# Interface changes in a minibinder against a DUF2383 protein

The starting design was a three-helix minibinder of 63 residues, modelled against a mostly helical face of a DUF2383 domain-containing protein from Xanthomonadales.

Target sequence: MSTTSNLKDLIELLNDGEKFYDEAATKVKTAAYADLFRRMARQKQAIASDLSARLAAYGETAPQGGTMLGSLRKFYTDMRASMTKDNEAVYVGQLEQTEDRILEAFRDDLTQSEDMELRRIAERHYPDLKRTHDEMRDLKRRLAA

Starting design: SLEEEADKLIEEFIEKARKVGITSEADALKVLIELFEEGGPPPSELVKLVFKMAKERYEKLKQ

In silico complex, binder last:
């Protein structure tokens, strides 16, 4: 797939993540989790903004939304949360899976890119992205226990 | 009944899928089944029944 096609796909995935975190923050009762989710949404937005600027340098327009599957995943998560006593575990579980997808795409599409500027964007964001991915994984494990 | 409640939830998911562009009932059920498989063990009898009924309905549509 082309550099610009991969970049658009990653931006859509980040937009899915941003929207999912913002919506989940309105659904959970624990203020610390809502605060965490809002911070994660802004992280995804910041990365998407850097990638969108690079996409513009290719003469392409960044996608402004997420994916159809991302919308269905959010709806499914709300539905399942309504059927379970511990809805926070449901939201954290689905958000962590979204983190997995983003981290994998980030590694696959940016860190190995022939585009030096994309590699620099990756170097700038990767440490924080990995750290926050691990935080969500640990939270998922703690709530599952 | 739990069966009526589970059927209602499946219909709601199918309608949401249609609204976002997945107009085939079979395709919507396939997505729902995949999401259940990702989500780990069902935490309640209602969730277990939704998953079972979604699979049964999907298999009937494949015929």
């Amino acid at each position: 797939m082309s550099t610009t096609s991969n970049l658009k796909d990653l931006i859509e995935l980040l937009n899915d993540g941003e929207k999912f975190y913002d919506e989940a923050a309105t659904k959970v009762k624990t203020a610390a989790y809502a605060d965490l989710f809002r911070r994660m949404a802004r992280q995804k937005q910041a990365i998407a903004s850097d990638l969108s600027a690079r996409l513009a340098a290719y003469g392409e327009t960044a996608p402004q939304g997420g994916t159809m599957l991302g919308s269905l995943r959010k709806f499914y998560t709300d539905m399942r949360a309504s059927m379970t006593k511990d809805n926070e575990a449901v939201y954290v579980g689905q958000l962590e899976q979204t983190e997995d997808r983003i981290l994998e795409a980030f590694r696959d599409d940016l860190t190995q890119s022939e585009d030096m500027e994309l590699r620099r964007i990756a170097e700038r964001h990767y440490p924080d992205l990995k750290r926050t991915h691990d935080e969500m994984r640990d939270l998922k494990r703690r709530l599952a226990a | 009944s739990l069966e009526e409640e589970a059927d209602k939830l499946i219909e709601e998911f199918i309608e949401k899928a249609r609204k976002v562009g997945i107009t085939s009932e079979a395709d919507a059920l396939k997505v729902l089944i995949e999401l259940f498989e990702e989500g780990g063990p069902p935490p309640s009898e209602l969730v277990k029944l939704v998953f079972k009924m979604a699979k049964e309905r999907y298999e009937k549509l494949k015929q």

Binder helix 1 lay along target L72, F75, M79 and M83. Helix 2 covered target R73 and Y76, the following loop reached target R80 and T84, and helix 3 rested against target M83. Throughout, residues numbered above 63 belong to the target. All structures and binding outcomes were computational predictions, with nothing measured in the laboratory.

## F13R/G21M

The first candidate changed F13 in helix 1, which lay against target L72 and F75, and loop residue G21, which grazed target M68. The pair was predicted to diminish binding, and the binder could not be placed reliably. Arginine probably suited this nonpolar patch poorly, although losing the flexible glycine may also have mattered.

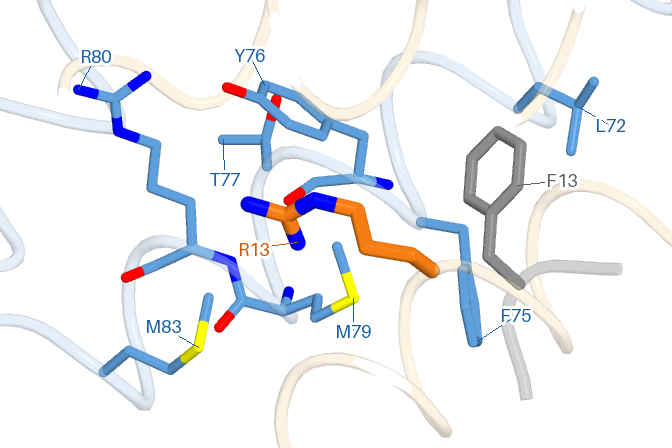
F13R, overlaid on the starting pose, with the old side chain gray, the new one orange and target residues, including L72 and F75, blue. Throughout, dashed lines are the polar contacts of just the one model drawn; the text counts only contacts that most of the models share.

## A17M/S44I

A17 in helix 1 contacted target L72, while loop residue S44 only brushed target M83. Enlarging both was predicted to diminish binding. No dependable pose emerged. Methionine may have crowded L72, or isoleucine may have disturbed the loop.

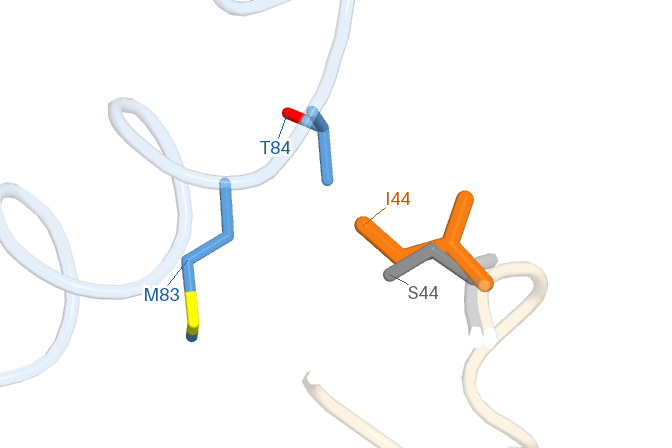
S44I, overlaid on the starting pose, beside target M83 and T84.

## F36N/E38S

In helix 2, F36 rested against target Y76, and E38 formed salt bridges with target R73 and R101 and a backbone hydrogen bond to Q97. These changes were predicted to boost binding greatly, making this candidate the current lead.

N36 stayed against Y76 and hydrogen-bonded to it. S38 traded the salt bridges for a hydrogen bond to target Q94, with backbone bonds to Q97 and K140. Binder P41 gained contact with target A89 and V90, although G39 lost its bond to target R80. The new polar contacts plausibly helped, but neither change was tested alone.

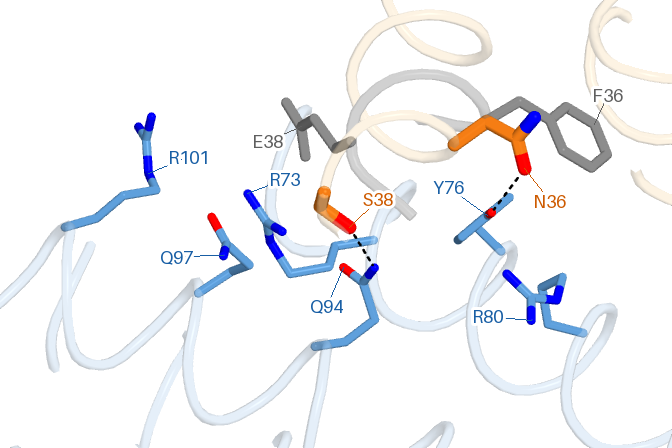
F36N/E38S among target R73, Y76, Q94, Q97 and R101.

## L9K/I22V/N36F

L9 in helix 1 touched target M79 and M83, loop residue I22 touched M68, and N36 in helix 2 hydrogen-bonded to Y76. The combination was predicted to boost binding, and all three changes were carried forward.

K9 kept both methionine contacts, probably through the hydrocarbon part of its side chain. V22 only skimmed M68 and L72, while the restored F36 met Y76 and R80. Binder F13 also gained Y76 and M79, and V50 gained M83. Broader packing may have outweighed the lost hydrogen bond.

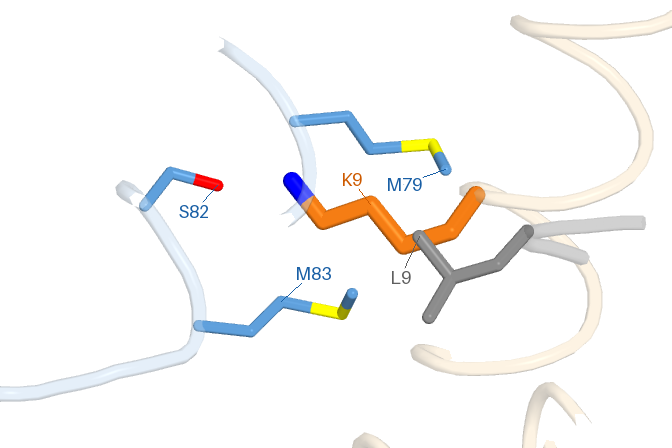
L9K beside target M79, S82 and M83.

## K9Y/L35W

In the current lead, K9 lay along target M79 and M83, and L35 in helix 2 sat against R73 and Y76. Aromatic rings at both sites were predicted to diminish binding sharply.

Y9 added a hydrogen bond to target S82, and W35 spread onto L69 and L72. However, binder V31 lost L72, and S38 lost its bonds to Q94 and Q97. The larger rings may have made their contacts at the expense of better ones nearby.

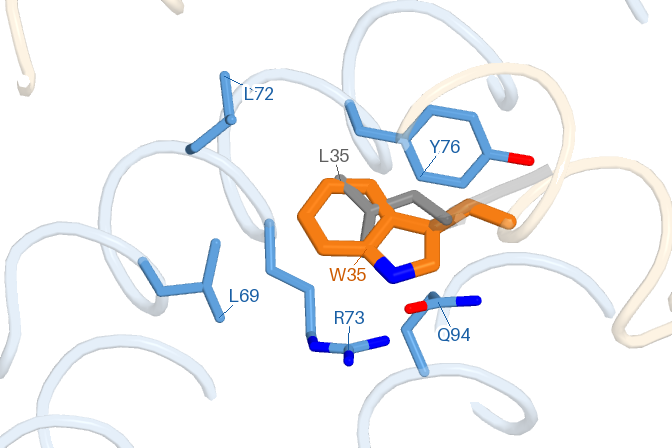
L35W with target L69, L72, R73, Y76 and Q94.

## F13L/V31L/P42F

F13 spanned target L72, F75, Y76 and M79, V31 in helix 2 touched L72, and loop residue P42 lay at the edge of R80. This candidate was predicted to diminish binding greatly, and its position was uncertain. Leucine probably covered less of the patch than the phenyl ring, and removing proline may have loosened the loop.

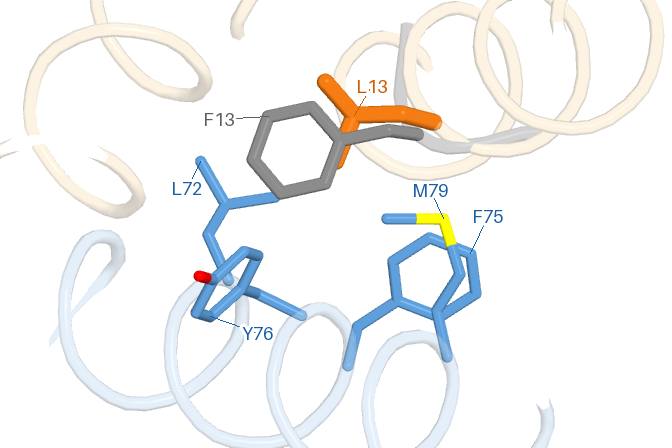
F13L facing target L72, F75, Y76 and M79.

## V31L/P41D

V31 contacted target L72, while loop residue P41 lay against A89 and V90 and bonded to R80 through its backbone. Replacing the two was predicted to diminish binding.

D41 kept those contacts and added a salt bridge to R80, but L31 only grazed L69 and L72, and binder S38 lost its bond to Q94. The new charge pair apparently did not offset poorer contact along helix 2 or the loss of proline's rigidity.

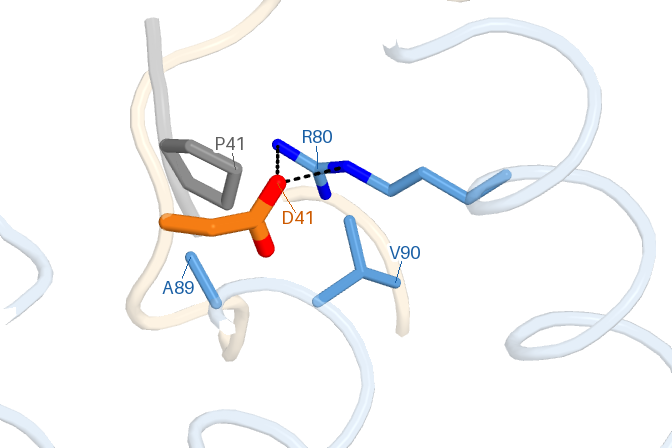
P41D near target R80, A89 and V90.

## K16L/A17M/F36D

On helix 1, K16 touched target F75 and A17 touched L72; on helix 2, F36 met Y76 and R80. Together, the changes were predicted to diminish binding severely, leaving no reliable complex. Burying aspartate's charge beside Y76 may have been costly, unlike neutral asparagine, and M17 may again have been too large.

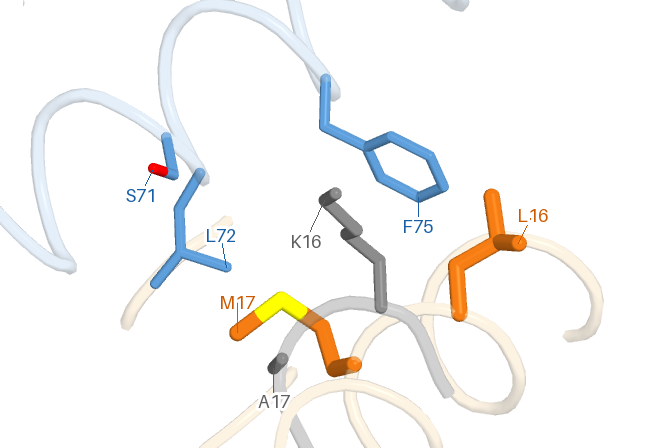
K16L/A17M opposite target S71, L72 and F75.

## L35F/P41I

This candidate replaced L35, which adjoined target R73 and Y76, and P41, which met R80, A89 and V90. It was predicted to diminish binding.

F35 extended onto L69 and L72 while binder V31 lost L72, as with tryptophan at this position. I41 kept only a marginal contact with R80, whose hydrogen bond passed to the backbone of binder G40. Either crowding by the ring or lost loop packing could explain the decline.

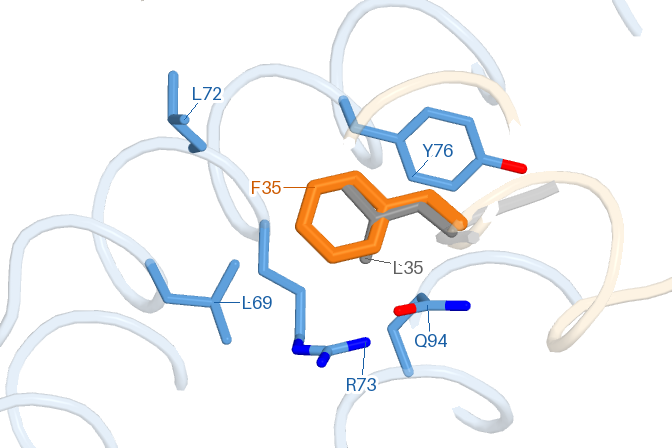
L35F among target L69, L72, R73 and Y76.

## K9I/L35T/F36I

K9 contacted target M79 and M83, while L35 and F36 flanked Y76 and reached R73 and R80, respectively. Introducing three β-branched residues was predicted to diminish binding greatly. No trustworthy pose resulted. Side chains that branch next to the backbone tend to suit helices less well, and these may also have covered Y76 poorly.

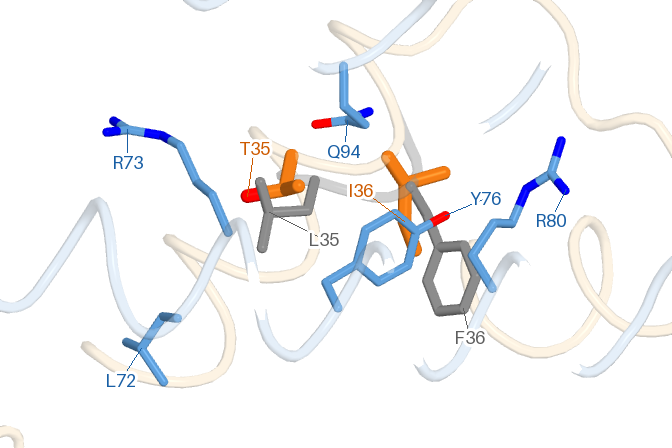
L35T/F36I around target R73, Y76 and R80.

## V20S/L35I/F36W

V20 in helix 1 touched target L72, and L35 and F36 formed much of helix 2's contact with Y76. The changes were predicted to diminish binding steeply, and the binder's placement was unresolved. Serine probably gave up nonpolar contact, while isoleucine and tryptophan may have fitted poorly around Y76.

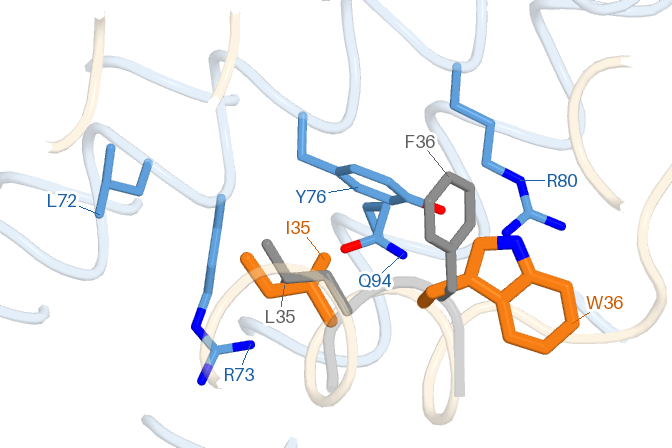
L35I/F36W beside target L72, R73, Y76 and R80.

## G21N/L46I

G21 lay at the fringe of target M68, and L46 in helix 3 leaned on M83. This pair was predicted to diminish binding greatly. With no reliable pose, contacts could not explain the drop. The loop may have depended on glycine's flexibility, or the M83 contact on leucine's shape.

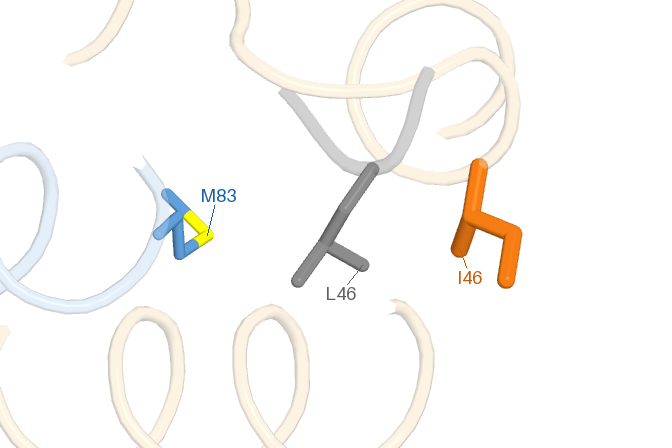
L46I, overlaid on the current lead's pose, next to target M83.

## F36W/P42Y/S44W

F36 met target Y76 and R80. In the following loop, P42 brushed R80 and S44 hydrogen-bonded to the backbone of M83. Three large aromatic residues here were predicted to diminish binding sharply.

W36 contacted Y76 and M83, Y42 met R80, and W44 met T84. The serine's hydrogen bond disappeared, binder F13 lost Y76, and P41 lost A89 and V90, suggesting that the added bulk shifted how the binder sat.

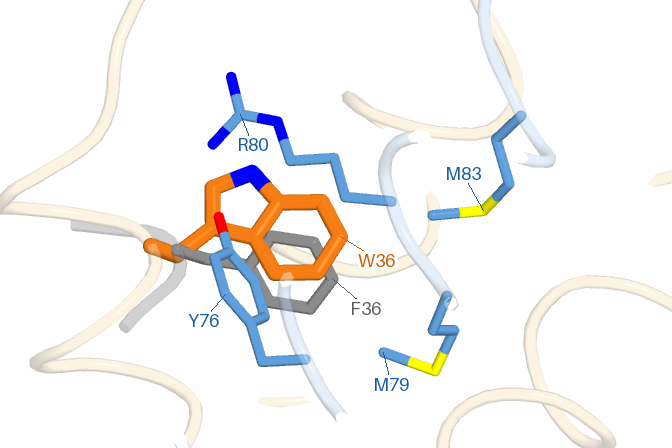
F36W with target Y76, M79, R80 and M83.

## S38E/P43K

S38 in helix 2 hydrogen-bonded to target Q94 and made a backbone bond to Q97, while loop residue P43 scarcely reached R80. The changes were predicted to boost binding, and the candidate became the current lead.

E38 regained the salt bridge to R73 and kept the Q97 bond, whereas K43 had no persistent target contact. Binder E12 gained F75, V20 gained M68, and the G40 backbone bonded to R80, although F13, F36 and P41 each lost some packing. The salt bridge, a loop freed of one proline, or both may have helped.

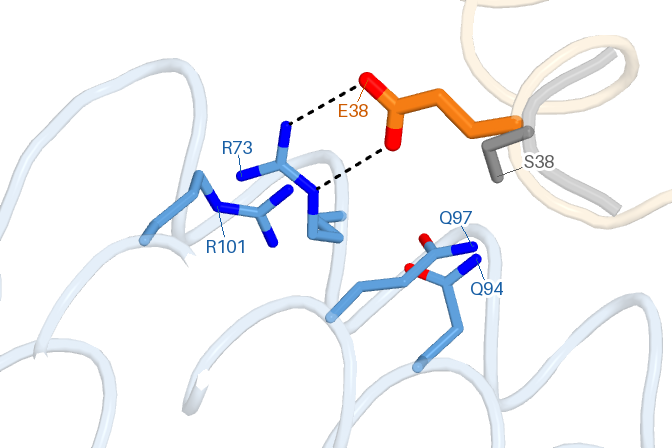
S38E among target R73, Q94, Q97 and R101.

## G21V/G39E

G21 lightly touched target M68, and G39, at the end of helix 2, made a backbone hydrogen bond to R80. Replacing both glycines was predicted to diminish binding severely. The complex could not be modelled with confidence. Glycine permits turns that strain other residues, and either site may have needed that freedom.

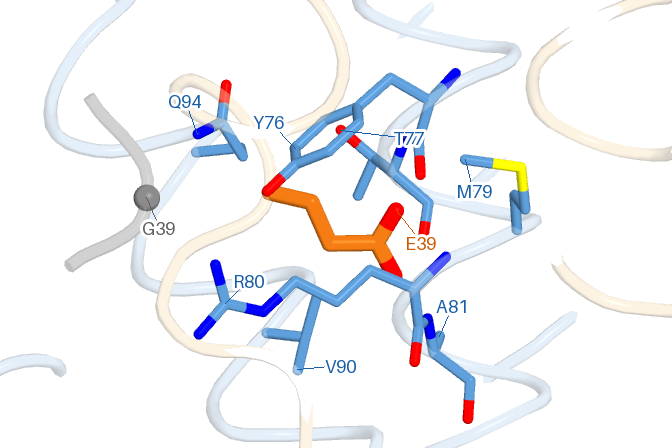
G39E, overlaid on the current lead's pose, near target Y76, R80, V90 and Q94.

## F13N/A17L

F13 lay against target L72 and F75, with A17 one helical turn away on L72. The candidate was predicted to diminish binding greatly and had no dependable pose. Asparagine probably removed important hydrophobic contact, and leucine may have overfilled the space left for alanine.

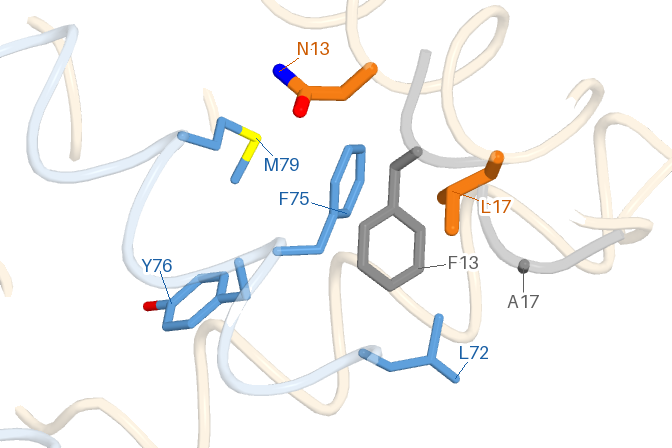
F13N/A17L opposite target L72, F75, Y76 and M79.

## F36Y/K43P

F36 rested on target Y76, while loop residue K43 had no lasting partner on the target. Adding a ring hydroxyl and restoring proline was predicted to diminish binding sharply.

Y36 only skimmed Y76 and R80, and P43 contacted R80 and T84. Binder E12 lost F75, though K9, F13 and L35 gained contacts. Since earlier leads had tolerated P43, poorer packing at position 36 seemed the likelier cause, but it was not isolated.

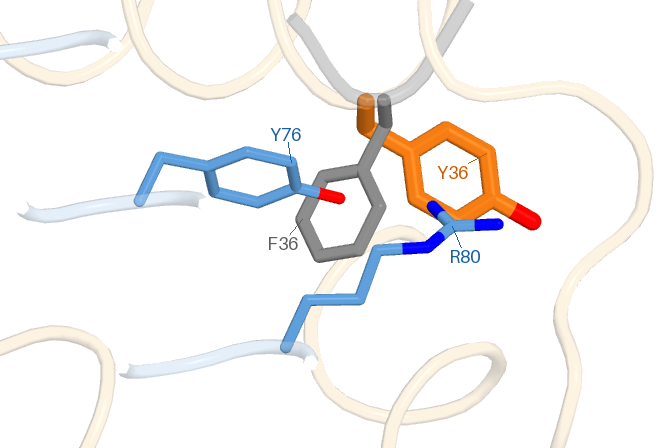
F36Y beside target Y76 and R80.

## L9K/I22V/P43K and what the target favors

The best design overall was the lead established by S38E/P43K.

Final design: SLEEEADKKIEEFIEKARKVGVTSEADALKVLIELFEEGGPPKSELVKLVFKMAKERYEKLKQ

Relative to the start, its net changes, L9K/I22V/P43K, were predicted to boost binding greatly, and its interface was modelled with confidence. Positions 36 and 38 had returned to their starting residues.

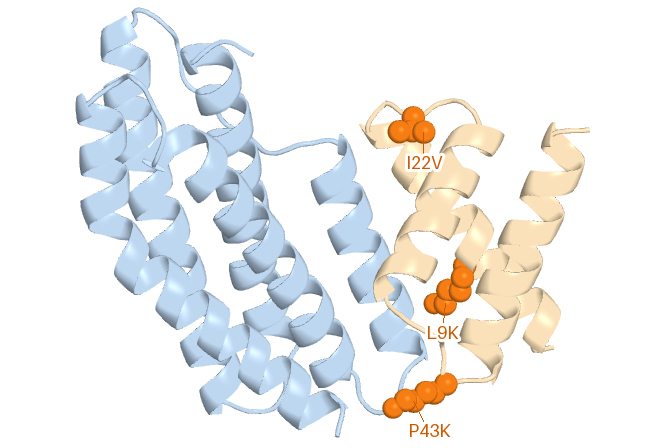
The final complex, with the target pale blue, the binder pale orange and the side chains of L9K/I22V/P43K as orange spheres.

Every candidate combined changes, so preferences at single positions remain inferences. The predictions favored a closely fitted nonpolar face: aromatic F13 against target L72 and F75, small A17, V20 and V31 around L72, and L32, L35 and F36 around Y76. Neutral asparagine was also compatible with position 36. Target M83 was served by aliphatic L46, V47 and V50, together with the long side chain of K9.

Around that face, the predictions favored a polar residue at binder position 38, either glutamate pairing with target R73 or serine bonding to Q94. They also favored keeping G21, the G39, G40 and P41 backbone that held target R80, and S44 for its bond to the M83 backbone.

The changes to avoid, by these predictions, were replacing the F13 ring, enlarging A17, placing aromatic or β-branched residues at position 35, putting a charge or a larger ring at 36, and adding bulky hydrophobic residues to the loops. Larger side chains often made new contacts while established ones were lost.